Interviewer: The target is the bacterial ribosomal silencing factor RsfS: MTKPKKTSAKAVAAAKTAKLTRRLLPPALKAAIEASLNKKAEDVVVLDLRAAVTFTEFFLIMTGLNVRQTGALAEAIEHDLKAMNLRPIGMEGAARGEWILMDYGWFIVHIFSPASRDYYALERLWSDAPSLMV

The starting design is a 73-residue minibinder: MKLEELKEKFEKEIEERVKEPGGNPLKDILKMFLNLFFKRLEKPGSPLSEEEIKQFIELFESLIEKYKKMKAQ

The predicted pose of the binder on its target:
């Protein structure tokens, strides 16, 4: 089942009010979550941004224990999504590894070290968005 | 407006509007999303639409406002 390709105002409104559950997430997002958990990501959270004014529909946010693990998480996600013919439009922060951003268009993966997750507190900027703690 | 001119304008606005010593998470957040925005717009042969520019401005201003409210608490 692919994401809807045709959007009506009614279909968009229904998606904006839907509850966020792991089972109902699009397959690519579920694959990214599985890759993350297999590499021992911590505090994995999905934010549903479809009702917000943003450039994307979902954030997938996670913590790696150190910059080596944040890099390994990014590589695992990229590897598994490539098998689904999905490649990121862009990546930021991979060289330093404290905050890695992987842009897949309709979702964005954020991988933080623990100190960087606290420092940026990125998800607090969308505290009113529906969230799923994995 | 050309892509590079828009980018330079927002980089200058980030520096002007976010003047806190000792580093600032908002500045880093704004720069990260600015880079993301411009990487998306590096589509071959595609200029910025007025709607894309408007959406970015709305996001940019929304992030600044949200962060200021967090800090005021």

Where do they meet?

Designer: Binder helix 2 lies across target strands bearing Phe59, Trp99, Leu101 and the acidic Glu92 and Asp103, and reaches the target's Tyr119 and Tyr120. Helix 3 adds contacts with target Phe55, Leu125 and Trp126. Every structure and binding effect here is computed, not measured.

Interviewer: Binder Phe56, in helix 3, has no steady target contact. Is the design a worse binder after p.Phe56Lys?

Designer: Yes, it is predicted to bind worse. Lys56 makes no steady contact either, while binder Leu59 gains target Val53 and Thr54. The contacts don't explain the loss. The starting design remains the parent, meaning the best so far, on which each variant is built.

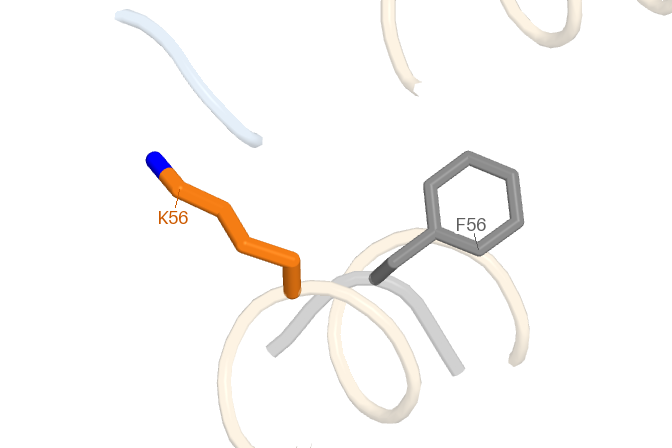
The p.Phe56Lys site, with the parent overlaid on the new pose, the old side chain gray and the new orange; target residues, otherwise blue, are too distant to appear. These views use one predicted model apiece and draw its polar contacts as dashes; the description keeps to bonds found in a majority of the models.

Interviewer: Binder Leu36, in helix 2, rests on target Leu101, Asp103 and Ile108. How would p.Leu36Arg change the interaction?

Designer: It likely wouldn't change predicted binding. Arg36 forms salt bridges with target Glu92 and Asp103 but leaves Ile108, and binder Lys39 loses its hydrogen bond to the target's Met91 backbone. Gains and losses may cancel, and the parent stays.

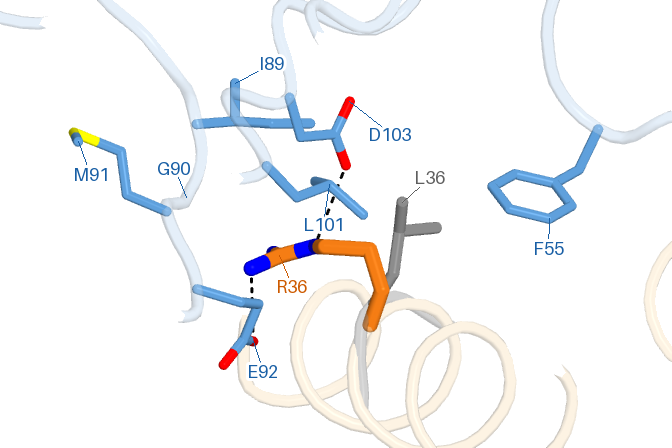
The p.Leu36Arg site with target Glu92, Leu101 and Asp103.

Interviewer: In helix 2, Ile29 touches target Trp99, Tyr120, Leu122 and Leu125, and binder Phe33 touches target Phe59, Leu122 and Trp126. Does p.Ile29Val + p.Phe33Leu give the target a stronger partner?

Designer: No, a weaker one, as modelled. Val29 no longer reaches target Leu125, and binder Leu33 only grazes target Trp126. Hydrogen bonds to target Tyr119 and Tyr120 also go. The smaller side chains probably underfill this hydrophobic patch, though their effects can't be separated.

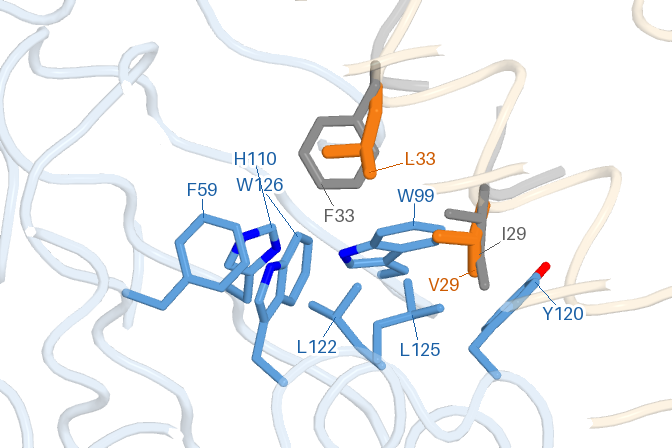
The p.Ile29Val + p.Phe33Leu sites with target Phe59, Trp99, Leu122 and Trp126.

Interviewer: Binder Arg40, further along helix 2, forms a salt bridge with target Asp103 and hydrogen bonds to the target backbone at Phe55 and Gly105. Changing it along with that hydrophobic contact, would you call p.Phe33Tyr + p.Arg40Lys stronger or weaker?

Designer: Weaker, by prediction. Both new residues touch only target Phe55. Lysine keeps the charge yet loses the salt bridge and both hydrogen bonds, suggesting that arginine's branched guanidinium group matters. Tyrosine's hydroxyl may also suit the nonpolar patch poorly.

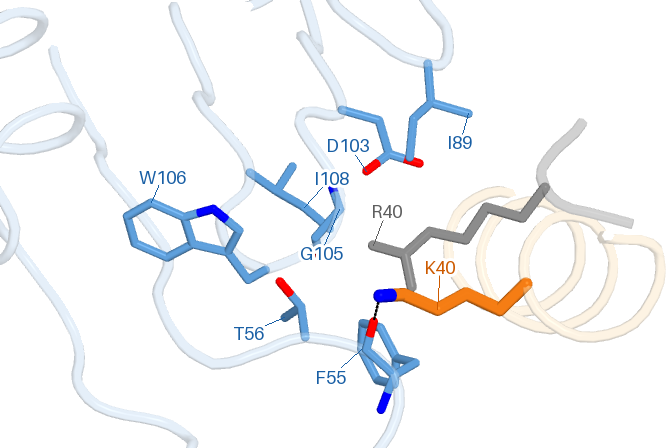
The p.Arg40Lys site with target Phe55, Asp103 and Gly105.

Interviewer: Binder Leu36 and Arg40 both contact target Asp103. Is p.Leu36Val + p.Arg40Ile an improvement or a regression?

Designer: A large predicted regression. No reliable pose emerges, so there are no contacts to interpret. Isoleucine cannot supply arginine's polar bonds, a plausible cause that this pair doesn't isolate.

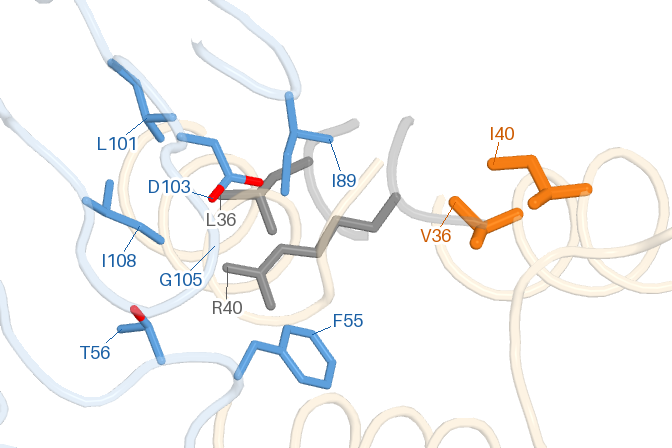
The p.Leu36Val + p.Arg40Ile variant overlaid on the parent's pose, with target Phe55, Leu101 and Asp103.

Interviewer: Binder Met32 lies against target Glu92, Trp99 and Leu101, while Ile57 in helix 3 has no steady contact. What follows from p.Met32Pro + p.Ile57Lys?

Designer: Decline, and a steep one in the prediction. The binder can't be placed with confidence. Proline lacks the backbone hydrogen a helix uses for bonding and may disrupt helix 2, but two mutations are in play.

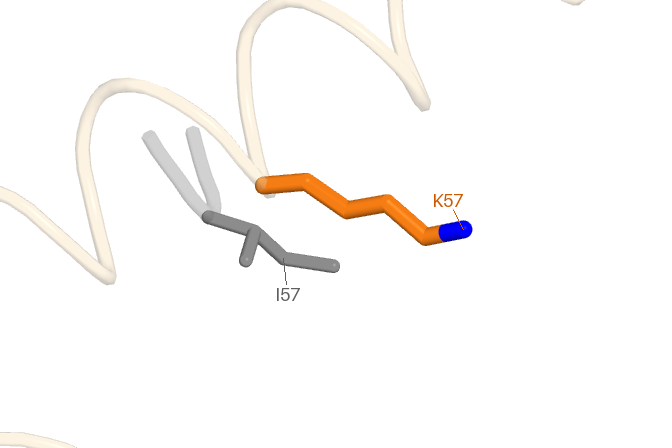
The p.Ile57Lys site overlaid on the parent's pose, with no target residue near enough to draw.

Interviewer: Binder Ile29 sits in the patch around target Trp99 and Tyr120, and Leu59 in helix 3 touches target Phe55. Is binding worse after p.Ile29Tyr + p.Leu59Arg?

Designer: Yes, it is computed to be far worse. Tyr29 keeps target Trp99 and Leu122 but loses Tyr120 and Leu125, and hydrogen bonds to target Tyr119 and Tyr120 disappear. Binder Arg59 trades its packing for a salt bridge with target Asp128. The new ring may be too bulky, though either mutation could contribute.

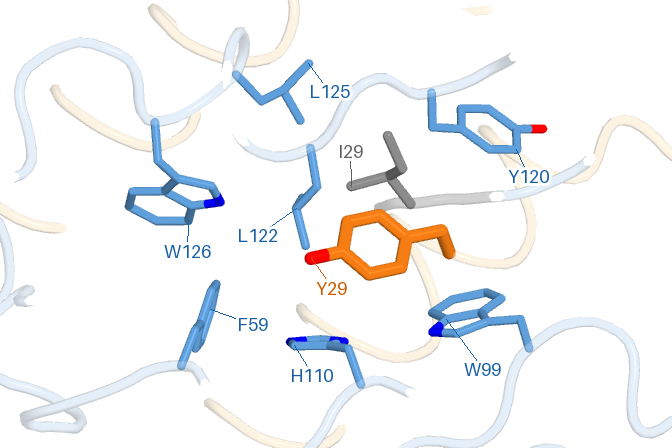
The p.Ile29Tyr site with target Trp99, Tyr120, Leu122 and Leu125.

Interviewer: Asn24, in a binder loop, makes a backbone hydrogen bond to target Tyr119, and Leu63 in helix 3 meets target Trp126. What would p.Asn24Glu + p.Leu63Pro do to the interaction?

Designer: Little or nothing, by prediction, so the parent stays. Glu24 just brushes target Tyr119, and binder Pro63 settles against target Leu125. That contact may offset some losses, but it doesn't explain why a helical proline is tolerated.

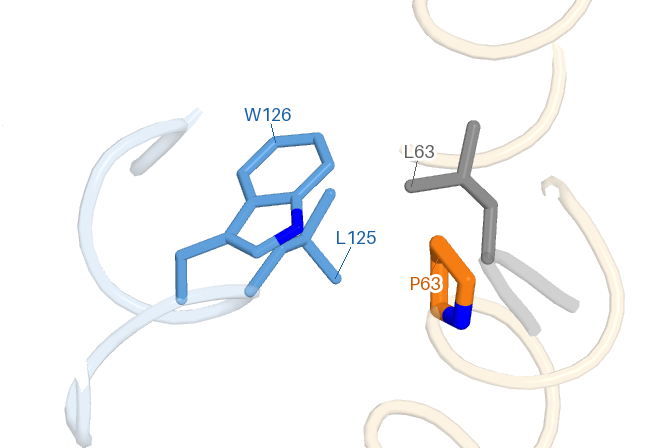
The p.Leu63Pro site with target Leu125 and Trp126.

Interviewer: Back to binder Met32, over target Glu92, Trp99 and Leu101. Does p.Met32Arg make a stronger partner?

Designer: No, an equivalent one is expected, and it isn't kept. Arg32 gains a hydrogen bond to the target's Trp99 backbone but gives up Leu101, plausibly an even trade.

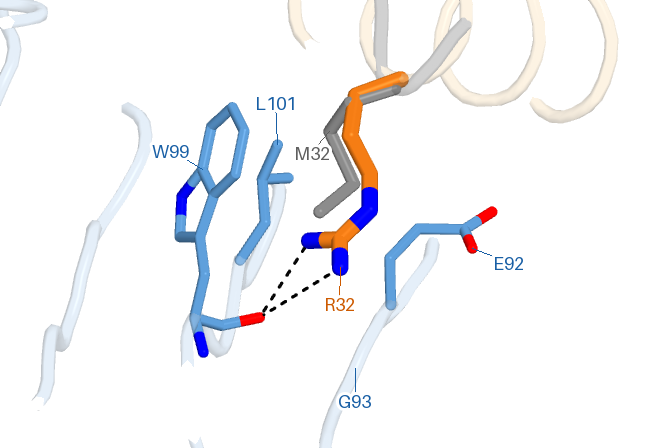
The p.Met32Arg site with target Glu92, Trp99 and Leu101.

Interviewer: Binder Arg40 bonds to target Phe55, Asp103 and Gly105. Would p.Arg40Tyr alone be stronger or weaker?

Designer: Weaker, as modelled. Tyr40 finds no lasting contact, and the binder sits differently. This single mutation suggests that arginine's polar network helps position helix 2.

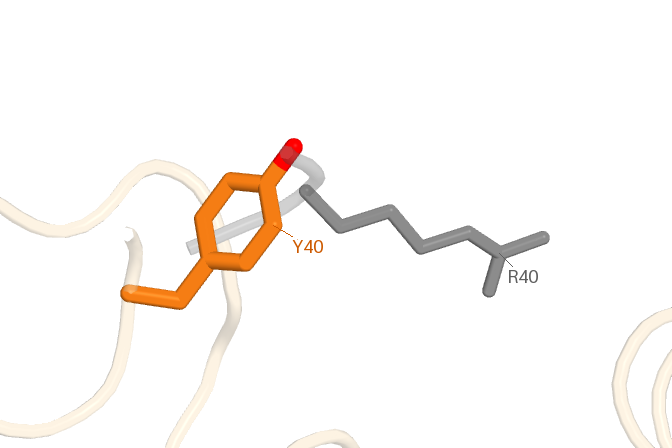
The p.Arg40Tyr site, with the parent overlaid on the new pose and no target residue near enough to draw.

Interviewer: Binder Met32 and Leu36, a helical turn apart, share target Leu101. Is p.Met32Lys + p.Leu36Val an improvement or a regression?

Designer: A predicted improvement, and it becomes the parent. Lys32 bonds to the target's Trp99 backbone while keeping Glu92 and, unlike arginine, Leu101. Binder Val36 touches target Phe55, Leu101 and Asp103, and binder Phe33 exchanges target Leu122 for Leu101. Adding a bond while preserving packing may help, but neither mutation earns sole credit. Valine's acceptability here also points toward p.Arg40Ile in the earlier pair.

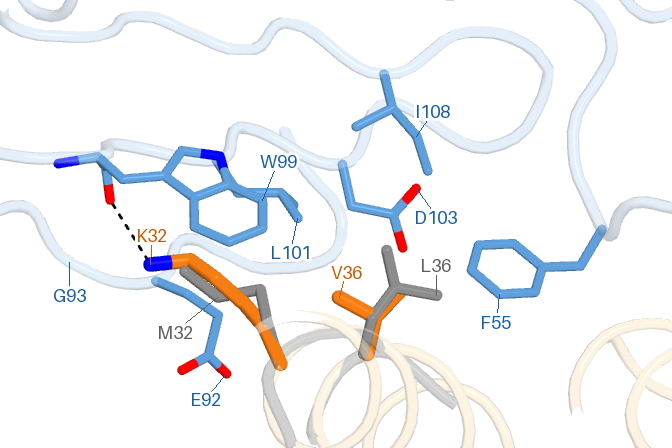
The p.Met32Lys + p.Leu36Val sites with target Phe55, Glu92, Trp99 and Leu101.

Interviewer: In this parent, Lys32 has those contacts, Phe33 meets target Phe55, Phe59, Leu101, His110 and Trp126, and binder Phe56 has no steady partner. A verdict on p.Lys32Leu + p.Phe33Arg + p.Phe56Trp?

Designer: Decline, predicted to be severe, with no trustworthy pose. Leucine's side chain cannot hydrogen-bond, and arginine would bring charge into a largely nonpolar pocket. Either could hurt, and the tryptophan's share is unknown.

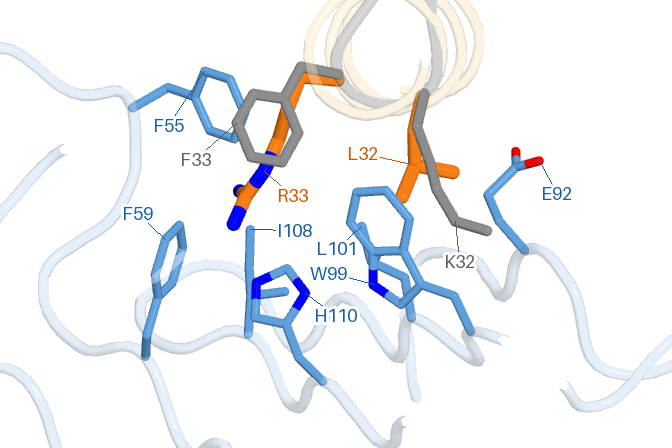
The p.Lys32Leu + p.Phe33Arg sites overlaid on the parent's pose, with target Phe59, Trp99 and Leu101.

Interviewer: Pro25 in helix 2 rests on target Tyr119 and Tyr120. In helix 3, Glu58 grazes target Val53, and binder Tyr67 now has no steady contact. Is binding worse after p.Pro25Ala + p.Glu58Leu + p.Tyr67Trp?

Designer: No, it is predicted to be better, and all three carry forward. Ala25 makes a backbone hydrogen bond to target Tyr119. Binder Leu58 has no steady contact, and Trp67 only skims target Leu125. Binder Phe37 and Met70 gain target Phe55 and Leu125, respectively. Replacing proline frees a backbone amide, a possible explanation that this variant doesn't isolate.

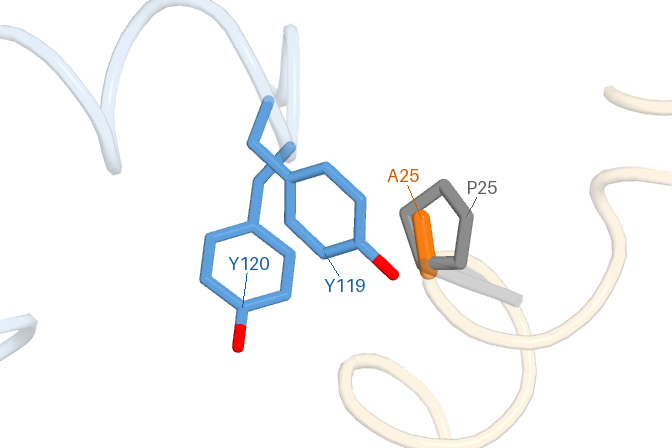
The p.Pro25Ala site with target Tyr119 and Tyr120.

Interviewer: Binder Ile29 now touches target Trp99, Tyr120 and Leu122. How would p.Ile29Phe change the interaction?

Designer: It would be expected to weaken it. Phe29 reaches target Leu125 but loses Tyr120, which tyrosine here also lost. An aromatic ring seems to fit less well than branched isoleucine.

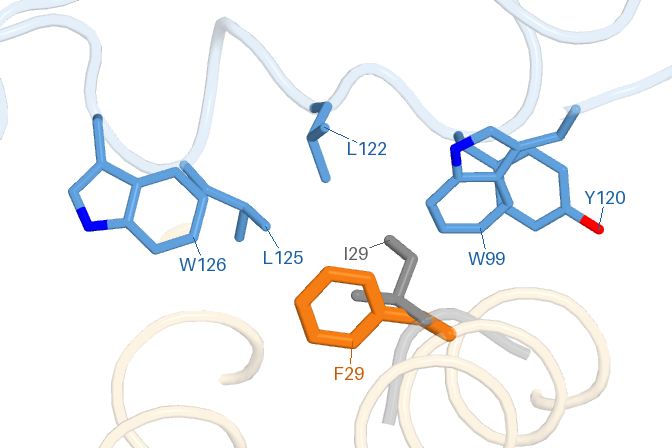
The p.Ile29Phe site with target Trp99, Tyr120, Leu122 and Leu125.

Interviewer: Binder Phe33 now lies against target Phe55, Phe59 and His110. Does p.Phe33His give a stronger partner?

Designer: No, a weaker one in the prediction. His33 keeps target Phe55 and picks up Trp99, but leaves Phe59 and His110. As with the other replacements here, the likely lesson is that the pocket prefers a fully nonpolar ring.

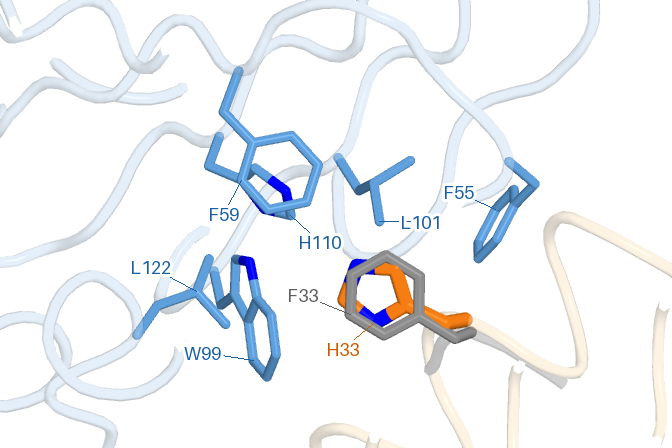
The p.Phe33His site with target Phe55, Phe59, Trp99 and His110.

Interviewer: Binder Ile57 still has no steady target contact. Would p.Ile57Lys alone be stronger or weaker?

Designer: Stronger, as computed, and it is kept. Lys57 makes no steady contact itself, but the pose shifts. Binder Met1 reaches target Ala52, and in helix 1, Leu6 meets target Phe55 while binder Lys9 bonds to the target's Leu125 backbone. Binder Asp28, Leu59 and Leu63 lose interactions. The effect appears indirect, perhaps through helix arrangement. It also suggests that proline caused the earlier paired decline, although the parent differed.

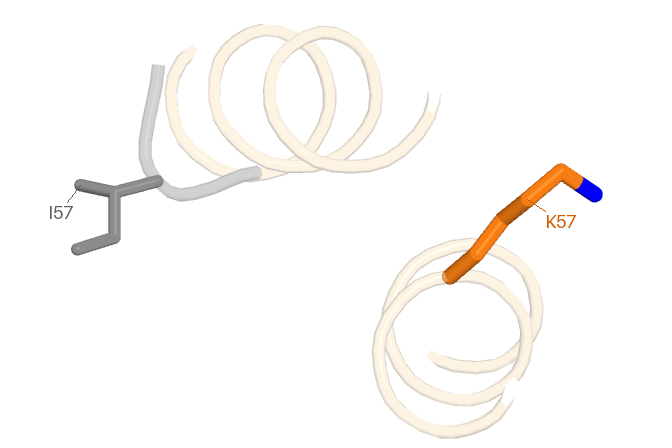
The p.Ile57Lys site, with the parent overlaid on the new pose and no target residue near enough to draw.

Interviewer: Which design comes out best?

Designer: The one carrying p.Pro25Ala + p.Met32Lys + p.Leu36Val + p.Ile57Lys + p.Glu58Leu + p.Tyr67Trp. It is predicted to bind far better than the start, with a confidently modelled interface: MKLEELKEKFEKEIEERVKEPGGNALKDILKKFLNVFFKRLEKPGSPLSEEEIKQFKLLFESLIEKWKKMKAQ

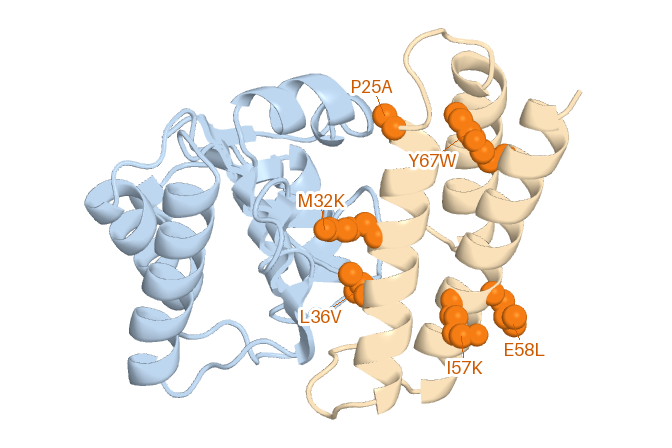
The whole final complex, with the target pale blue, the binder pale orange and the mutated side chains as orange spheres.

Interviewer: What does this target want from a binder?

Designer: The predictions favor a helix with a closely fitted hydrophobic center and polar bonds around it. Binder Ile29 suits target Trp99, Tyr120 and Leu122, while binder Phe33 suits the pocket at target Phe55, Phe59 and His110. Binder Arg40 ties target Asp103 to nearby backbone, and binder Lys39 pairs with target Glu92.

On the binder, Lys32 and Val36 are favored together, covering target Leu101 and bonding to the Trp99 backbone. Binder Ala25, favored alongside its companion mutations, offers a backbone bond to target Tyr119. Lysine at binder position 57 is favored without direct contact, in a pose where helix 1 helps cover target Phe55, Leu125 and Trp126.

The predictions argue against aromatic rings at binder position 29, smaller or more polar residues at 33, replacing Arg40 even with lysine, lysine at 56, and probably proline at 32. Extra salt bridges alone don't ensure a predicted gain when they displace existing contacts.